Questions about a minibinder for a Bacillus carrier domain

The target is a carrier domain-containing protein from Bacillus, and the sequence shown may be one domain of it. Carrier domains typically hold their cargo on a flexible arm attached to a conserved serine. The binder is a 71-residue minibinder that meets the target through two helices.

Target sequence: MLDTNNQFIEEKITQIVREVLETNDEINKQLELSELGMDSLASINLIVELEDAFDIVFNDNELLFENFSTIENIIKQIEKLQKNKINN
Starting binder sequence: SKEEIIKKIEKLQKLYKELEIIRPQFKAILDYGKGMSEKERKYIERLYERTEEALAFYAELIKILEEILNN

Modelled complex:
């Protein structure tokens, strides 16, 4: 159950990252996305795309680009926000 | 440690400068762009808004970290 949900979230995030970076490459979830060309512009685009895809809103203090530096970090941010949405 | 705080400030300052470069580009697209659909315009407006929010947040973080260095 949890493994299936995590796999869905990871695949959805990975697809969004590929779209933003305009690549079809396999992306290791621990790879620093800056090595694939992730810059401040791409990070802003990614934030907006993630908000749309997951129906979430990042707060000002959640706009640290460090939180989006790897797919693994993005997964953590999405799971955190979805958990908070469910609990209140 | 002071060394770690200085390193974090330098990283935030670099990102702040990058955001300052892209913010007026989004603004120019909104002000002077032609042929944009309403959907495209709203998307650029969101990019501009998020850029402004990130700039404000990074400026506040830098200020806080500089205050920590001075104490």
């Amino acid at each position: 159950m949890l493994d299936t949900n995590n796999q869905f979230i990871e695949e959805k995030i990975t697809q969004i990252v590929r779209e933003v970076l305009e690549t079809n490459d396999e992306i290791n979830k621990q790879l620093e996305l800056s090595e694939l060309g992730m810059d401040s512009l791409a990070s802003i685009n990614l934030i907006v795309e993630l908000e749309d895809a997951f129906d979430i809103v990042f707060n000002d203090n959640e706009l640290l680009f460090e939180n989006f530096s790897t797919i693994e970090n993005i997964i953590k941010q999405i799971e955190k926000l979805q958990k908070n949405k469910i609990n209140n | 440690s002071k060394e770690e705080i200085i390193k974090k400030i330098e990283k935030l300052q670099k990102l702040y400068k990058e955001l300052e470069i892209i913010r007026p580009q989004f603004k120019a697209i909104l002000d002077y762009g032609k042929g944009m659909s309403e959907k495209e315009r709203k998307y650029i407006e969101r990019l501009y808004e998020r850029t402004e929010e990130a700039l404000a947040f990074y400026a506040e973080l830098i200020k806080i970290l500089e205050e920590i260095l001075n104490n």

The site on the target joins a helix, running from S40 to D52, to a loop from V57 to L64 and a short helical stretch at F65 and E66. It mixes greasy side chains (L41, I44, V48, L64, F65) with acidic ones (E49, E51, D52, D60, E66). In the starting binder, helix 1 places L15, L19, I22 and F26 against the greasy parts, while K8 pairs with target E66. Helix 2 brings R46 and R50 to the acidic residues, with Y43, L47, F57 and Y58 alongside. Binder E53 lies near target D60, a like charge. Everything said here about structure or binding is a model's prediction, not a laboratory result.

Does the double substitution L19V and F57A confer improved recognition of the target? No, predicted recognition worsens greatly, and the parent stays as it is. In the parent, L19 on helix 1 touches target S40, I44 and F65, and F57 on helix 2 touches N61 and L64. Both replacements are smaller, so lost greasy contact is a plausible reason. The variant's pose is too uncertain to read, and the pair does not show which substitution matters.

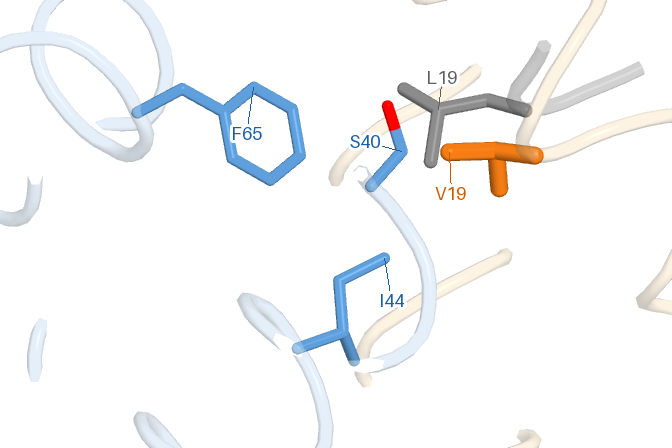
L19V in close-up, with the old side chain gray, the new one orange and target residues S40, I44 and F65 blue. In every panel, a dashed line is a polar contact in that particular model; the text follows the consensus of the predictions, so the two can differ.

Are K8E, L19F and F57T tolerated together without loss of affinity? No, some affinity is predicted to be lost, and the parent is kept. K8 on helix 1 has a salt bridge with target E66; E8 has no steady partner, as expected when a positive charge turns negative. F19 still reaches S40 and I44 but not F65, and T57 has only slight contact with D60 and L64. Y58 also loses its contacts with L64 and F65. The three effects cannot be separated.

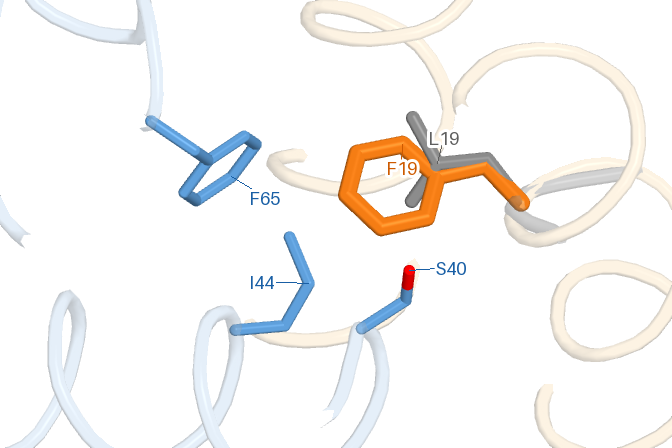
L19F in close-up, with target residues S40, I44 and F65.

Is binding lost with Y43K, E53A and Y58H? No, it is predicted to be preserved at about the same level, so the parent does not change. On helix 2, Y43 hydrogen-bonds to target N45 and E49 and rests on V48. K43 keeps V48 and forms salt bridges with E49 and D52, a natural role for a positive charge here. A53 removes the like charge near D60, and H58 still touches L64 and F65.

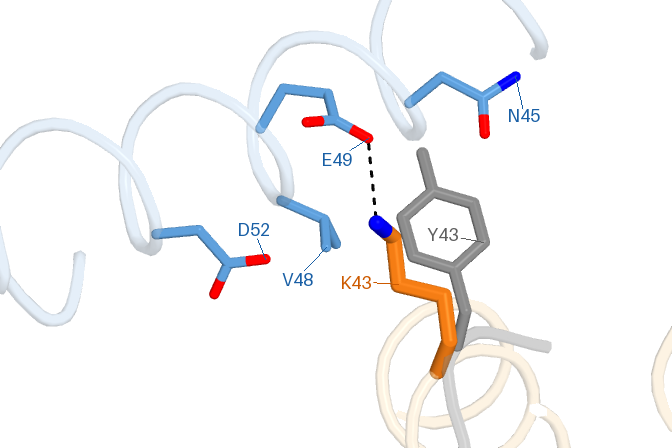
Y43K in close-up, with target residues N45, V48, E49 and D52.

Would R50Y with Y58V be considered an affinity-maturing change? No, the pair is predicted to erode affinity severely, and the parent stands. In the parent, R50 on helix 2 touches target I44 and pairs with E51, while Y58 touches L64 and hydrogen-bonds to the backbone of F65. Neither new side chain can form a salt bridge, and V58 has no side-chain group for a hydrogen bond, which may explain the drop. The model offers no dependable pose to confirm it.

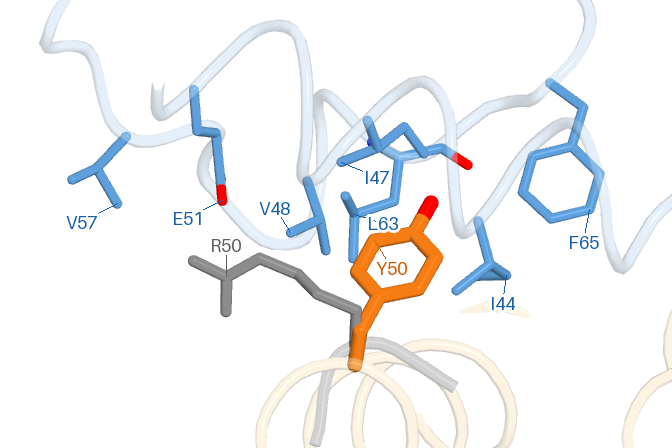
R50Y in close-up, laid onto the earlier design's pose, with target residues I44, I47, V48, E51, V57, L63 and F65.

Does F57A alone confer improved recognition of the target? No; predicted recognition is about unchanged, and the parent is retained. F57 lies against target N61 and L64, whereas A57 only grazes D60 and L64. L19 also loses F65, and R50 loses I44. The large side chain therefore seems dispensable here, which makes L19V the likelier source of the damage when the two were combined.

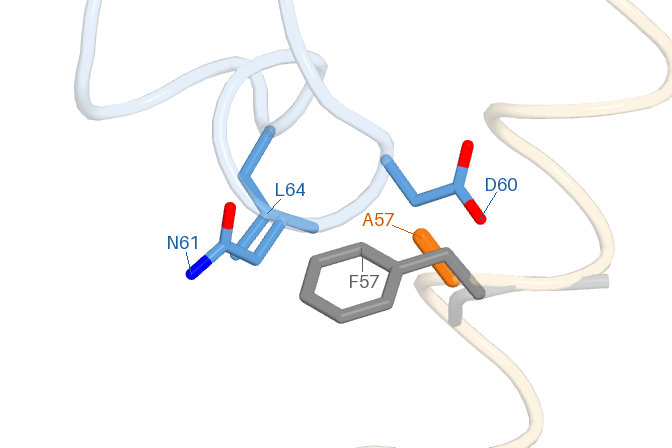
F57A in close-up, with target residues D60, N61 and L64.

Are R46S and E53Y tolerated without loss of affinity? No, a large loss is predicted, and the parent is unchanged. R46 on helix 2 touches target V48 and forms salt bridges with E51 and D52. Serine has no charge with which to replace them, a likely part of the problem. Y53 puts a bulky ring near D60 in place of a smaller acid, but the variant's pose is unreliable and the two effects stay entangled.

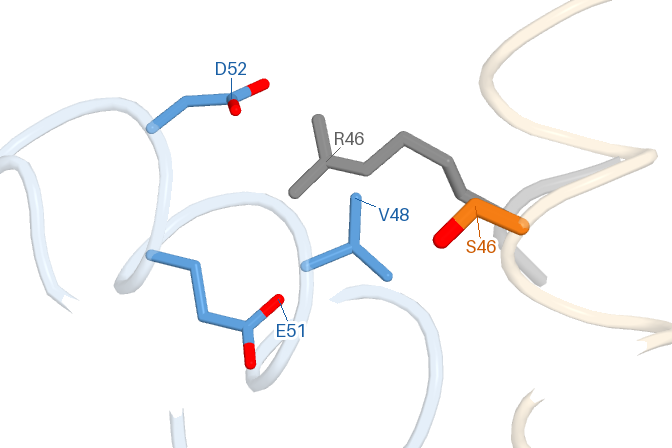
R46S in close-up, laid onto the earlier design's pose, with target residues V48, E51 and D52.

Is binding lost with L15D? No, it is predicted to be gained, and by a large margin, so D15 is carried forward in a new parent. L15 on helix 1 touches target F65, and D15 still does. The only other recorded change is that A54 on helix 2 now meets L63. Trading a greasy side chain for an acid beside a phenylalanine is not an obvious gain, and these contacts do not explain its size.

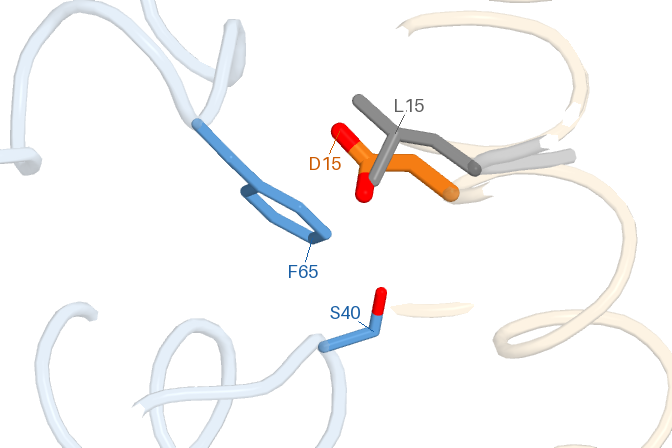
L15D in close-up, with target residues S40 and F65.

Would F57A with L61T, added to the D15 parent, be considered an affinity-maturing change? Yes, the pair is predicted to mature affinity, and both substitutions join the parent. On helix 2, F57 gives up its contacts with target D60, N61 and L64, leaving A57 only a light touch on D60 and L64. T61 now rests on L64, which L61 merely grazed. R50 loses I44 but gains a salt bridge with D60, a favorable pairing of charges that may contribute. Credit belongs to the pair.

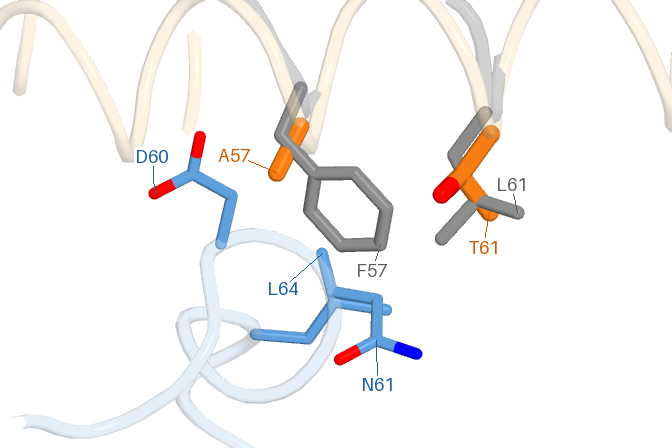
F57A and L61T in close-up, with target residues D60, N61 and L64.

Does D15S confer improved recognition of the target? No, predicted recognition worsens greatly, and the parent keeps D15. S15 exchanges the contact with target F65 for a hydrogen bond to S40. Elsewhere, L19 loses F65, Y43 loses its hydrogen bond to N45, and R50 loses its salt bridge with D60. Those losses may outweigh the new bond, though why one substitution on helix 1 disturbs so much is not clear.

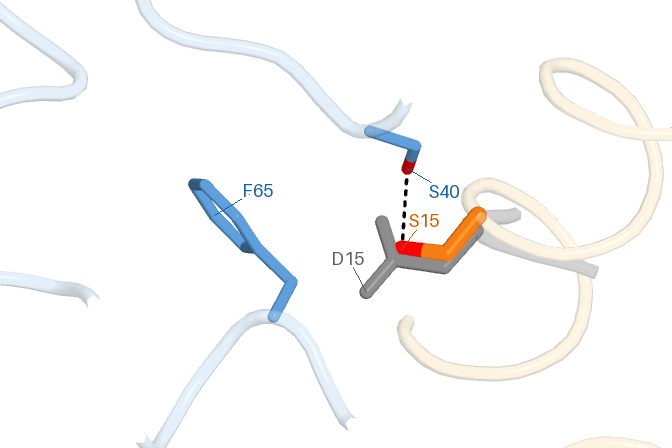
D15S in close-up, with target residues S40 and F65.

Are I22L, F26V and T51N tolerated without loss of affinity? No, affinity is predicted to fall sharply, and the parent is not replaced. On helix 1, L22 keeps target L41 and adds S40, but V26 loses the contact F26 made with L41. On helix 2, position 51 grazes I44 before and after. The smaller side chain at 26 is the clearest loss, so it is a reasonable suspect, though not an isolated one.

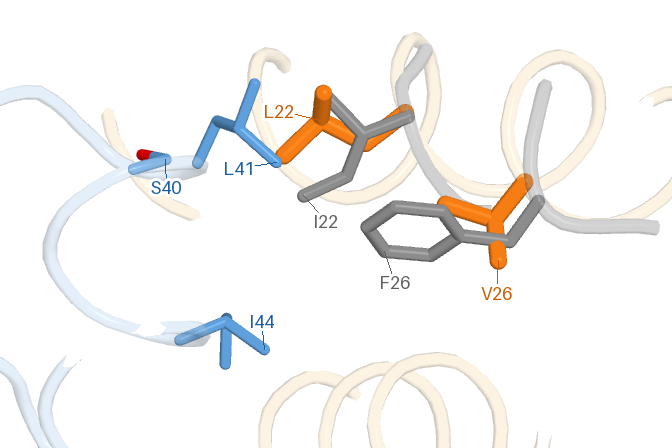
I22L and F26V in close-up, with target residues S40, L41 and I44.

Is binding lost with P24A, Q25G and E53A? No, it is predicted to be gained, and all three substitutions enter the parent. Positions 24 and 25 on helix 1 have no steady contact with the target before or after. A53 on helix 2 still touches D60 but no longer sets a negative charge against it, which may help. The picture is mixed, however: A57 gains N61, while E49 comes close to D60 and contacts from E18, Y43 and T61 disappear. The three substitutions share the credit.

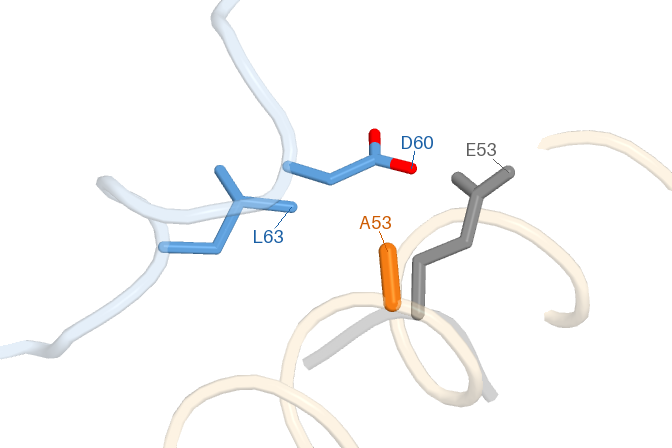
E53A in close-up, with target residues D60 and L63.

Would Y43F, L47N and R50A be considered an affinity-maturing change? No, together they are predicted to erode affinity severely, and the parent remains. All three lie on helix 2. R50 pairs with target E51 and D60 and hydrogen-bonds to the backbone of F58; A50 can do neither. F43 loses the hydrogen bond to E49, and N47 keeps I44 but not N45 or V48. The loss of charge at 50 is a likely contributor, not a proven cause.

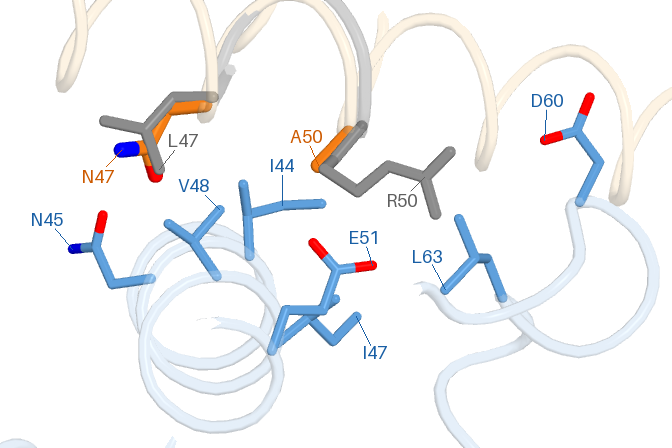
R50A and L47N in close-up, with target residues I44, N45, I47, V48, E51, D60 and L63.

Does L19I with R46M confer improved recognition of the target? No, predicted recognition worsens, and the parent is kept. I19 on helix 1 retains target F65 but loses I44. M46 on helix 2 rests on V48 and gives up the salt bridges with E51 and D52, as an uncharged side chain must. Either change could matter, and the pair does not separate them.

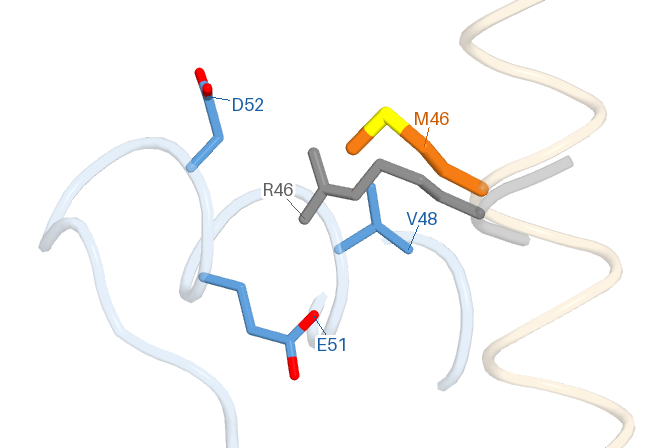
R46M in close-up, with target residues V48, E51 and D52.

Are K8D and T61S tolerated without loss of affinity? Yes, they are predicted to be tolerated with affinity about unchanged, so the parent stays. D8 on helix 1 loses the salt bridge with target E66, and S61 on helix 2 grazes L64 much as T61 did. The K8 bridge seems to add little in this parent, unless T61S hides a cost.

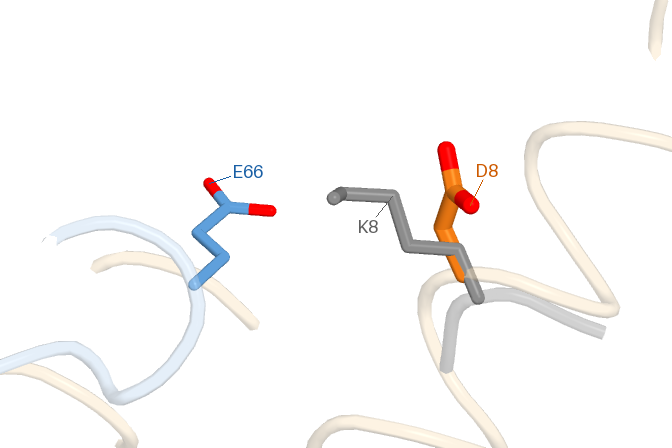
K8D in close-up, with target residue E66.

Is binding lost with L47K? No, it is predicted to be preserved at about the same level, and the parent does not change. L47 on helix 2 touches target I44, N45 and V48. K47 keeps V48, hydrogen-bonds to N45 and leaves I44, which F26 now reaches. A long polar side chain can apparently stand in for a greasy one here.

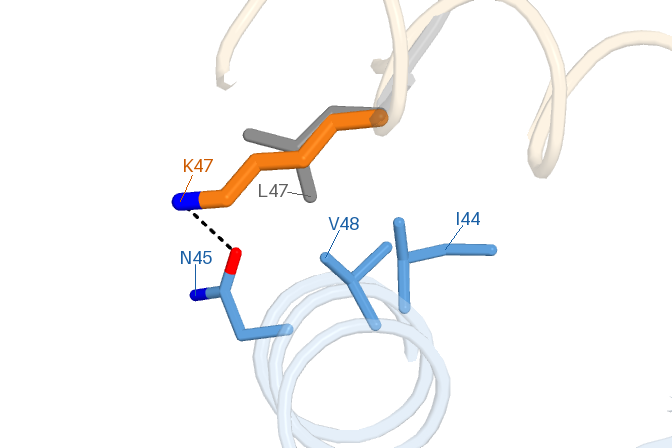
L47K in close-up, with target residues I44, N45 and V48.

Would L19M, L47F and A53F be considered an affinity-maturing change? No, the trio is predicted to erode affinity severely, and the parent stands. L19 touches target I44 and F65, L47 touches I44, N45 and V48, and A53 touches D60. Two of the replacements are much bulkier, so crowding is possible, but no reliable pose emerges to test that idea.

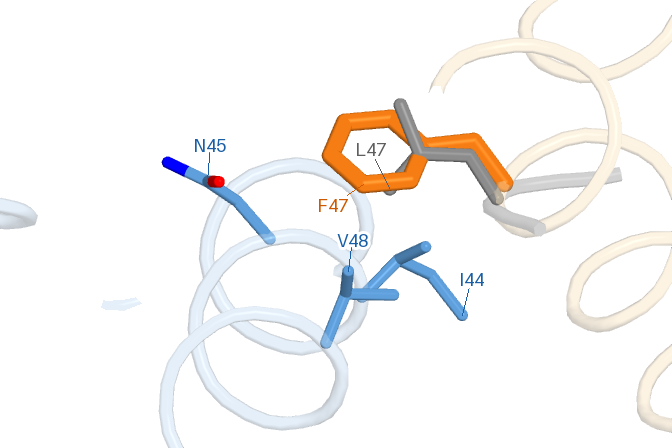
L47F in close-up, with target residues I44, N45 and V48.

The best design overall is therefore the parent carrying L15D, P24A, Q25G, E53A, F57A and L61T, predicted to be far better than the start.

Final binder sequence: SKEEIIKKIEKLQKDYKELEIIRAGFKAILDYGKGMSEKERKYIERLYERTEAALAAYAETIKILEEILNN

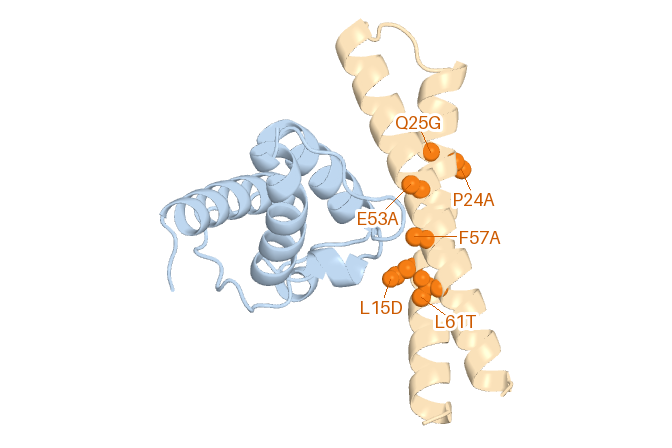
The whole final complex, with the target pale blue, the binder pale orange and the side chains that differ from the start shown as orange spheres.

What does this target want from a binder? The predictions favor a greasy strip on helix 1, with L19, I22 and F26 facing target S40, L41, I44 and F65. Every variant that changes L19 fares worse, and L19V looks harmful in its own right. The case for F26 is weaker, because it was changed only in company. Position 15 favors aspartate over both leucine and serine, for reasons the contacts leave open.

On helix 2, the predictions favor positive charge at R46 and R50, facing E51, D52 and D60. Every variant lacking either arginine does worse, though always with other changes present. Position 43 can apparently be tyrosine or lysine, and 47 leucine or lysine. Y58 may be replaceable by histidine; valine appears only in a failing pair. Alanine suits 53 and 57, while bulky rings at 53 appear only in poor combinations. The things to avoid are trimming L19, removing the arginines, and adding bulk near D60.